Shaping a minibinder against a DUF6876 protein

The target is a DUF6876 domain-containing protein from the cyanobacterium Chamaesiphon, and the binder is a miniprotein of 89 residues.

Target sequence: MTPTKALNAQEWESHLGYFYGSENSYYRRTPLGRIDYTDGIRFLEQHGCYWLIDAIASYQNTEFKAQDDRQFWKLTVDLQTQQAQLICDDGNGNIRVNKEINYTDFPLPELKIYVEIGDRVFLCLMSEY

Starting binder: NVEVKEGDNEIELSESGLSEEEKDLVVMKLYSLDPRFRSSWNEEVSVIEDDGELKILVYKKKLKKLEKKGLTIETIKELFEKAVEIVKQ

Folding the sequences together gives this model.
């Protein structure tokens, strides 16, 4: 059984529209520490977007976490070229990360993920915030 | 035993039968036992939990980069099995 299940754009839009709150909390350990996350982020992980969660987690060292208590992540995908850009800002127009992604088959042009920094690093979809 | 399955985009190595505490310990051991594996996180591999199993996903497009580091599916399998063995002893 593979954890990645390919969904088309309509399936993604349908499922993502279902996540407006989260009944459960999940976590995993990374080389930089533990991250916690919502049902919506778990769904991303299960359907091919574990790389995105890894990418966001890879920035969560002590110095990066100390900059802001909230991070606003946006993945923007050019559906024709399958190139993408991953941007993090502080909610006040200050860009913290601007990373080019050479390839993704994620079929929607945009995905927003929020990270809250407290005792834990907590990820959720914008719709679950 | 660590099971190996090949998917469309990744090769999956999985271990069932671990408690939640054991999964935590195995993950920490994976990253500590082999710095080549630790450096492959977020590049060539991912470590996730799915359907109650702990899984290492190896991106098929990145196998050459892993080989340059001296890692193969077999050495990653051996590393995973070693981590499980240490935790369960």
């Amino acid at each position: 059984m593979t954890p990645t299940k390919a969904l088309n754009a309509q399936e993604w839009e349908s499922h993502l529209g279902y996540f407006y709150g989260s009944e459960n909390s999940y976590y995993r350990r990374t080389p930089l520490g533990r991250i916690d996350y919502t049902d919506g982020i778990r769904f991303l992980e299960q359907h091919g977007c574990y790389w995105l969660i890894d990418a966001i987690a890879s920035y969560q060292n002590t110095e990066f976490k100390a900059q802001d208590d909230r991070q606003f992540w946006k993945l923007t995908v050019d559906l024709q070229t399958q190139q993408a850009q991953l941007i993090c800002d502080d909610g006040n127009g200050n860009i913290r990360v601007n990373k080019e992604i050479n390839y993704t088959d994620f079929p929607l042009p945009e995905l927003k993920i929020y990270v809250e920094i407290g005792d834990r690093v907590f990820l959720c979809l914008m719709s679950e915030y | 035993n660590v099971e190996v399955k090949e998917g469309d985009n990744e090769i999956e190595l999985s271990e069932s039968g671990l408690s939640e505490e054991e999964k935590d310990l195995v993950v920490m051991k994976l990253y500590s036992l082999d710095p080549r594996f630790r450096s492959s996180w977020n590049e060539e591999v991912s470590v996730i939990e799915d359907d109650g199993e702990l899984k290492i996903l190896v991106y098929k497009k990145k196998l050459k980069k892993l080989e340059k580091k001296g890692l193969t599916i077999e050495t990653i399998k051996e590393l995973f099995e070693k981590a499980v063995e240490i935790v369960k002893q």

The site on the target includes a strand carrying Y27, R28 and R29, the loop from T30 to L32, and a helical surface with R42, E45, Q46, Y50, W51, D54, A55, A57 and S58. The target's K99, Y103 and D105 complete it. Every structure and every shift in binding described here comes from prediction, not measurement. Each variant is made from, and compared with, the best design so far, called the template.

What happens with D24->W, in the binder's first helix? The change is predicted to be strongly deleterious. Aspartate hydrogen-bonds to the target's Y27 and forms a salt bridge with its R29, whereas the tryptophan variant has no reliable placement. Lost charge and added bulk may both contribute.

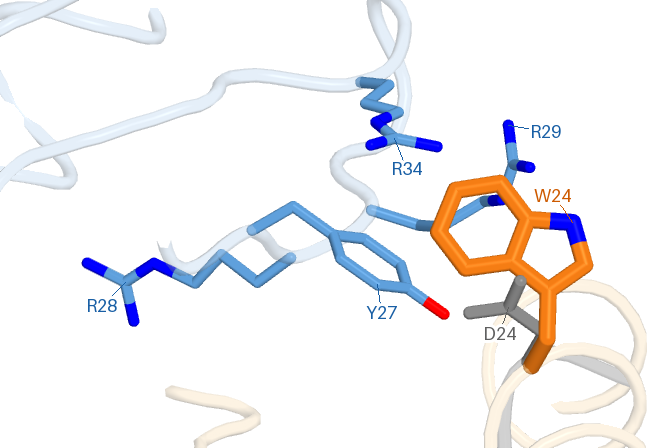
D24->W laid onto the template's pose near target Y27, R28 and R29, with the old side chain gray, the new one orange and target residues blue. These views use one predicted model apiece and draw its polar contacts as dashes; the text counts only contacts that most of the models share.

How does N42->A, in a binder loop, fare? It outperforms the template in silico. Asparagine hydrogen-bonds to the target's S58 and the backbone of its A55, while alanine simply rests against target D54. Binder V47 loses a backbone hydrogen bond to target R28, but binder W41 now reaches target L32. A smaller neighbor may let the tryptophan settle better. This variant becomes the template.

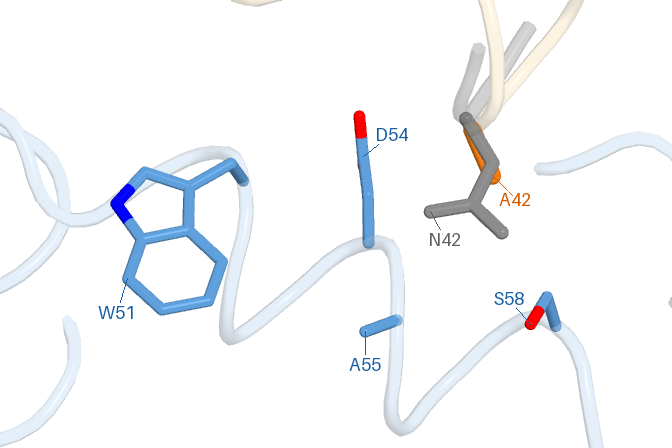
N42->A beside target W51, D54, A55 and S58.

And A42->Y, at the same position? This is expected to be a much weaker binder. Where alanine fits against the target's D54, tyrosine leaves the complex without a trustworthy model, which suggests too little room for a ring.

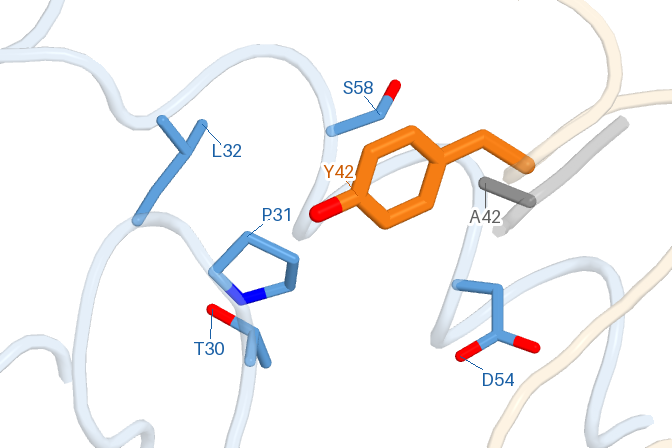
A42->Y with target T30, P31, L32, D54 and S58.

Back in the first helix, what does D24->T do? It underperforms in silico. Threonine hydrogen-bonds to the target's R29, but gives up aspartate's salt bridge and its hold on target Y27. Binder M28 also leaves that arginine. Although binder E20 and E49 form new salt bridges to it, the negative charge seems better placed at position 24.

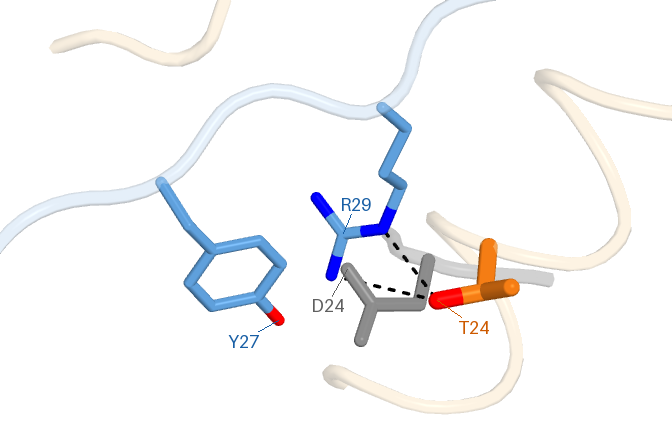
D24->T beside target Y27 and R29.

What follows from R38->F, in the binder's second helix? The prediction is a deleterious effect. Both side chains lie against the target's P31, and aromatic rings often pair well with proline, so the contacts do not explain the result.

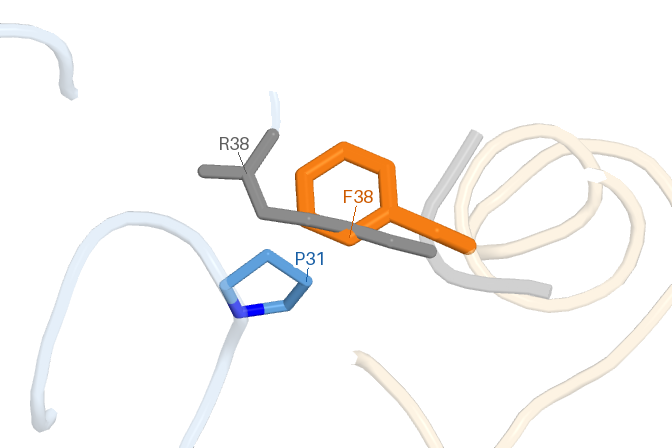
R38->F next to target P31.

How about the flexible, uncharged side chain of R38->M? A weaker binder is expected here too. Methionine keeps the contact with target P31, so merely touching the proline is apparently not enough to match arginine.

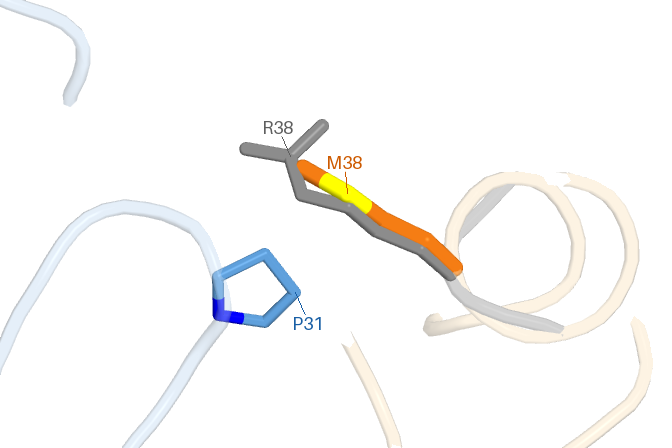
R38->M next to target P31.

In the binder's third strand, what is the effect of I48->R? It is predicted to be deleterious. Isoleucine only grazes the target. Arginine lies along target E45 and hydrogen-bonds to its backbone, but brings a positive charge close to target R42. Binder W41 also loses its hold on target D54, and binder V27 on target R29. Repulsion and these losses plausibly outweigh the new bond.

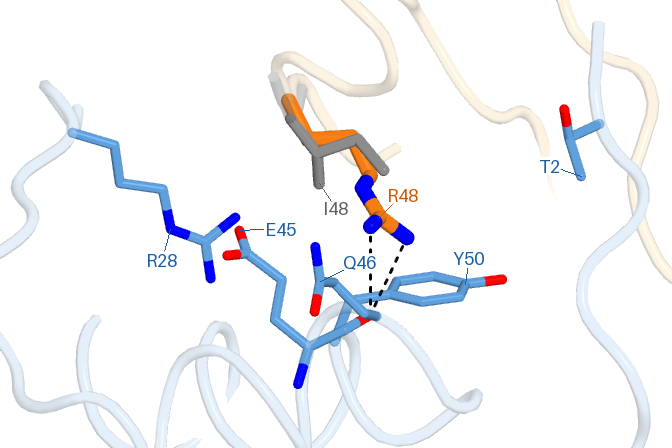
I48->R among target R28, E45, Q46 and Y50.

Where does Y31->M, in the binder's first helix, lead? It underperforms by a wide margin in silico. Tyrosine covers the target's T30 and P31, while methionine reaches only the proline. Along the helix, binder D24 parts from target Y27 and binder M28 from target R29, though other binder residues pick up that arginine. The ring may help seat the whole helix.

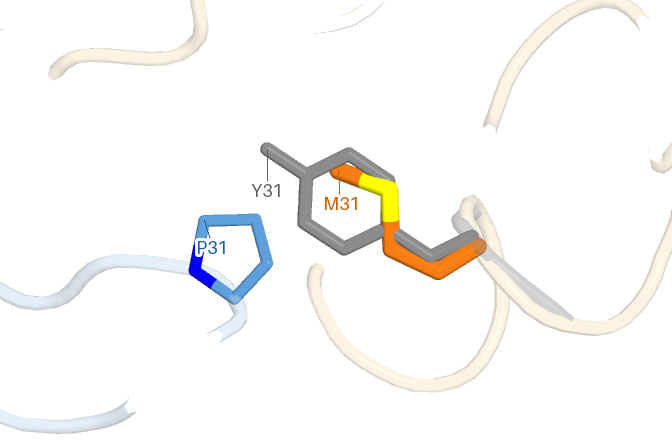
Y31->M near target P31, with the old binder laid onto the new pose.

What does S46->K do in the binder's third strand? The predicted effect is severely deleterious. Serine sits against the target's Y50 and hydrogen-bonds to its D54, but with lysine no dependable arrangement emerges. Lysine's charge could suit that aspartate, so its length is the likelier problem.

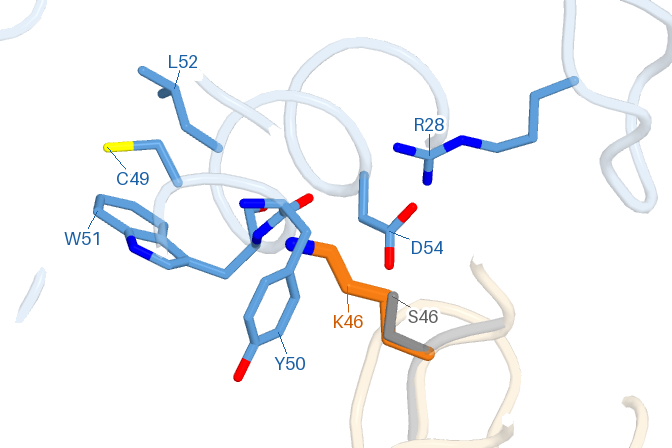
S46->K laid onto the template's pose near target R28, Y50, W51 and D54.

How does the binder's loop respond to W41->N? The variant is expected to be a far weaker binder. Tryptophan spans the target's T30, P31, L32, D54, A57 and S58 and hydrogen-bonds to that aspartate, while the asparagine variant cannot be placed with any certainty. A small amide presumably cannot replace a broad ring bridging the target's loop and helix.

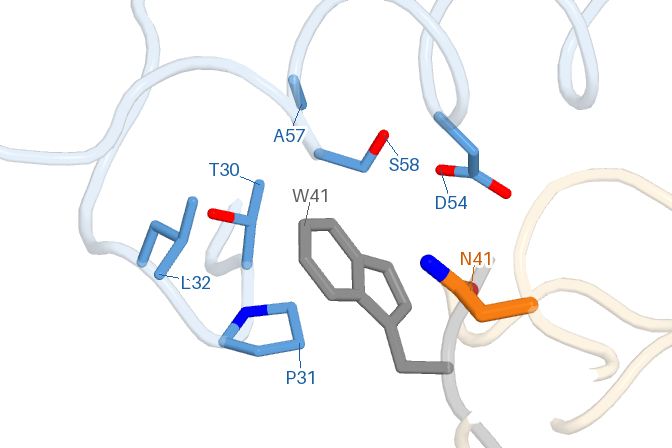
W41->N among target T30, P31, L32, D54, A57 and S58.

What of a short, branched side chain in the binder's first helix, Y31->V? It underperforms heavily in silico. Valine retains target P31 without T30, and binder D24 and M28 suffer the same losses as with methionine. Binder K23 also brings its positive charge near target R29. Hydrophobic character alone seems unable to stand in for tyrosine.

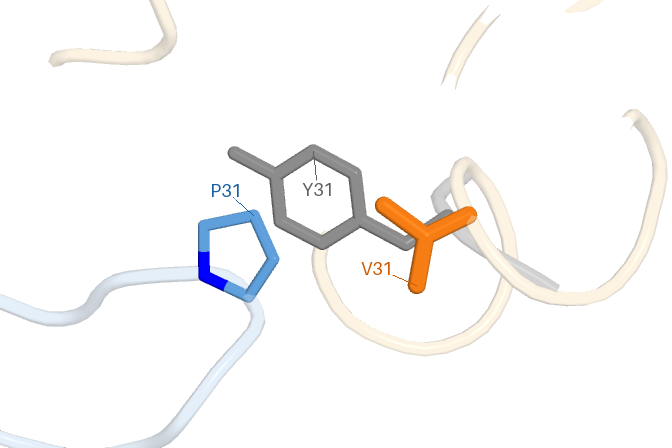
Y31->V near target P31, with the old binder laid onto the new pose.

And Y31->F, which removes only the hydroxyl? This is predicted to be deleterious, though less so than methionine or valine. Phenylalanine keeps target P31 and loses T30, and binder M28 leaves target R29, but binder D24 holds on to target Y27. The comparison suggests that both the ring and its hydroxyl contribute.

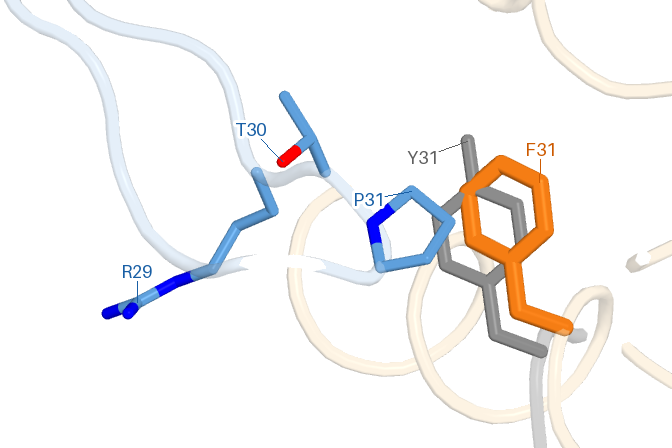
Y31->F beside target R29, T30 and P31.

What comes of K61->R, in another binder loop? The change is predicted to be beneficial. Lysine only brushes the target's Y103, whereas arginine lies against it, perhaps because its flat guanidinium group suits an aromatic ring. Binder K5 also gains a contact with target M1. The template now carries N42->A/K61->R.

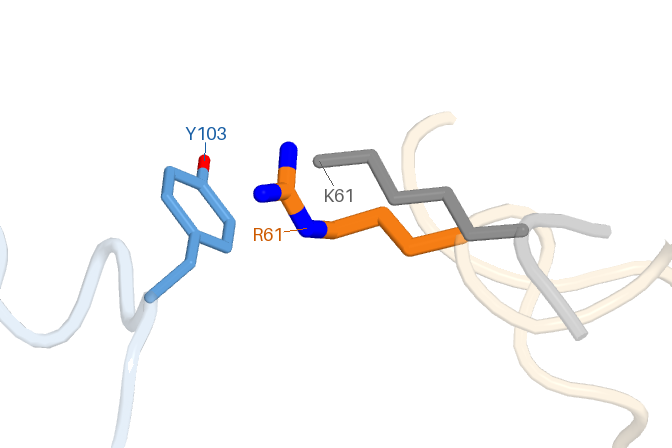
K61->R next to target Y103.

In the binder's fourth strand, how does L57->V turn out? A much weaker binder is expected. Both residues touch the target's Y50, and the contact between binder K5 and target M1 disappears. That hardly explains so large an effect, though the shorter valine may fill the space beside the ring less well.

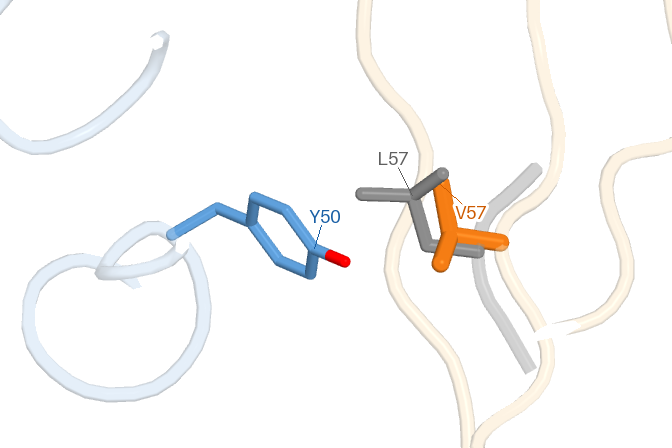
L57->V next to target Y50.

What about reversing a charge in the binder's third strand, with E49->K? The variant outperforms the template in silico. Glutamate's salt bridge to target R42 goes, but the backbone hydrogen bond to that residue stays. Lysine also runs along target R28 and hydrogen-bonds to the backbone of target Y27. These gains seem to outweigh the losses, which include binder K5 leaving target M1 and binder S46 leaving target Y50. This change joins the template.

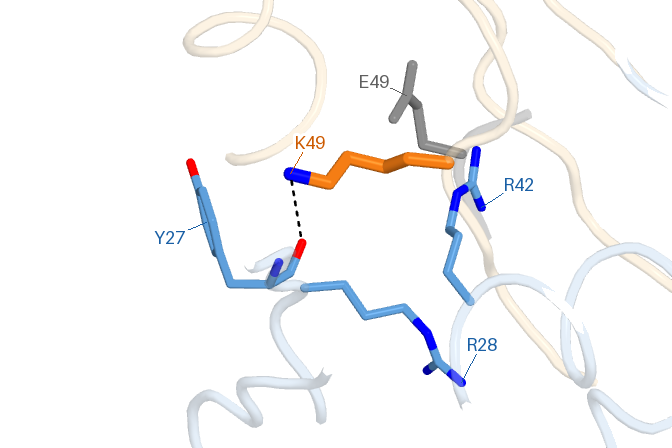
E49->K among target Y27, R28 and R42.

Returning to the binder's loop, what does A42->V bring? It is predicted to be deleterious. Valine keeps alanine's contact with target D54 and adds target A55. Elsewhere, binder I48 meets target R28, while binder E10 stops resting against target Y50. Since asparagine and tyrosine also trail alanine, this spot appears to favor a very small side chain.

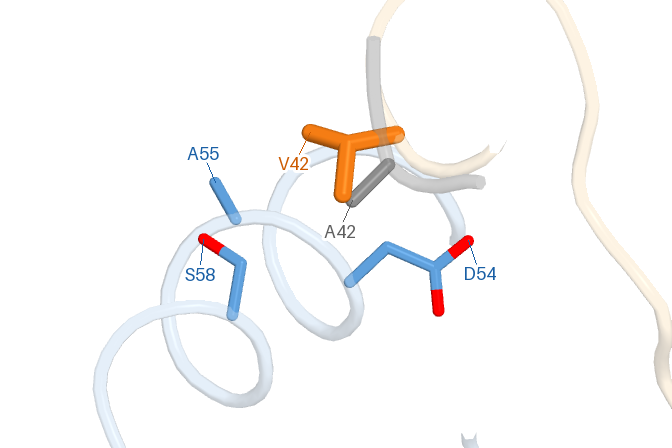
A42->V beside target D54, A55 and S58.

How does R38->W fare in the binder's second helix? It is predicted to be roughly neutral, and the template is kept. Tryptophan lies against target P31 as arginine does. Binder E43 gains a salt bridge with target K99 while binder Y31 loses target T30, which may balance out. The proline contact alone does not say why tryptophan does better than phenylalanine or methionine.

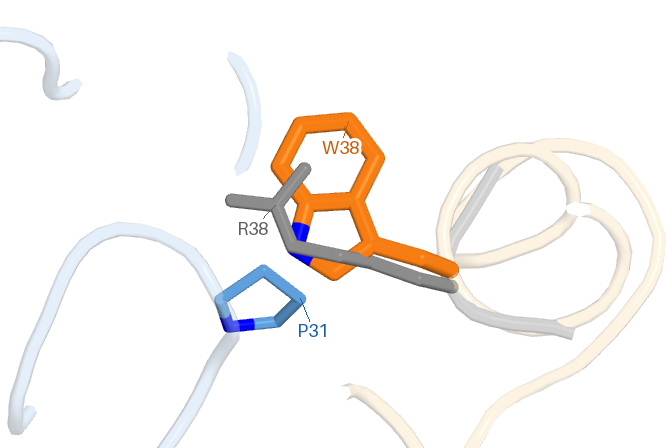
R38->W next to target P31.

The best design overall is N42->A/E49->K/K61->R. It is expected to be a far stronger binder than the starting design, and its interface is modelled with confidence.

Final binder: NVEVKEGDNEIELSESGLSEEEKDLVVMKLYSLDPRFRSSWAEEVSVIKDDGELKILVYKRKLKKLEKKGLTIETIKELFEKAVEIVKQ

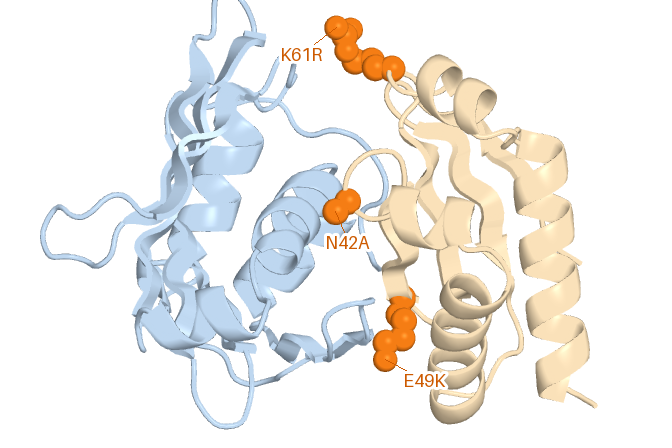
The final complex, with the target pale blue, the binder pale orange and the side chains of N42->A/E49->K/K61->R as orange spheres.

What, then, does this target want from a binder? The predictions favor a tryptophan at binder position 41, spanning the target's T30 to L32 loop and the helix around D54, with a small alanine beside it at 42. In the binder's first helix they favor tyrosine at 31, over target T30 and P31, and aspartate at 24, facing target Y27 and R29. In the binder's strands they prefer serine at 46 for target D54, leucine at 57 for target Y50, and lysine at 49 for target Y27 and R28. Arginine at binder position 61 suits target Y103, and at 38 arginine and tryptophan serve about equally.

The predictions argue against bulk at binder positions 42 and 46, smaller side chains at 31, 41 and 57, losing the negative charge at 24, phenylalanine or methionine at 38, and an arginine at 48, close to the target's R42.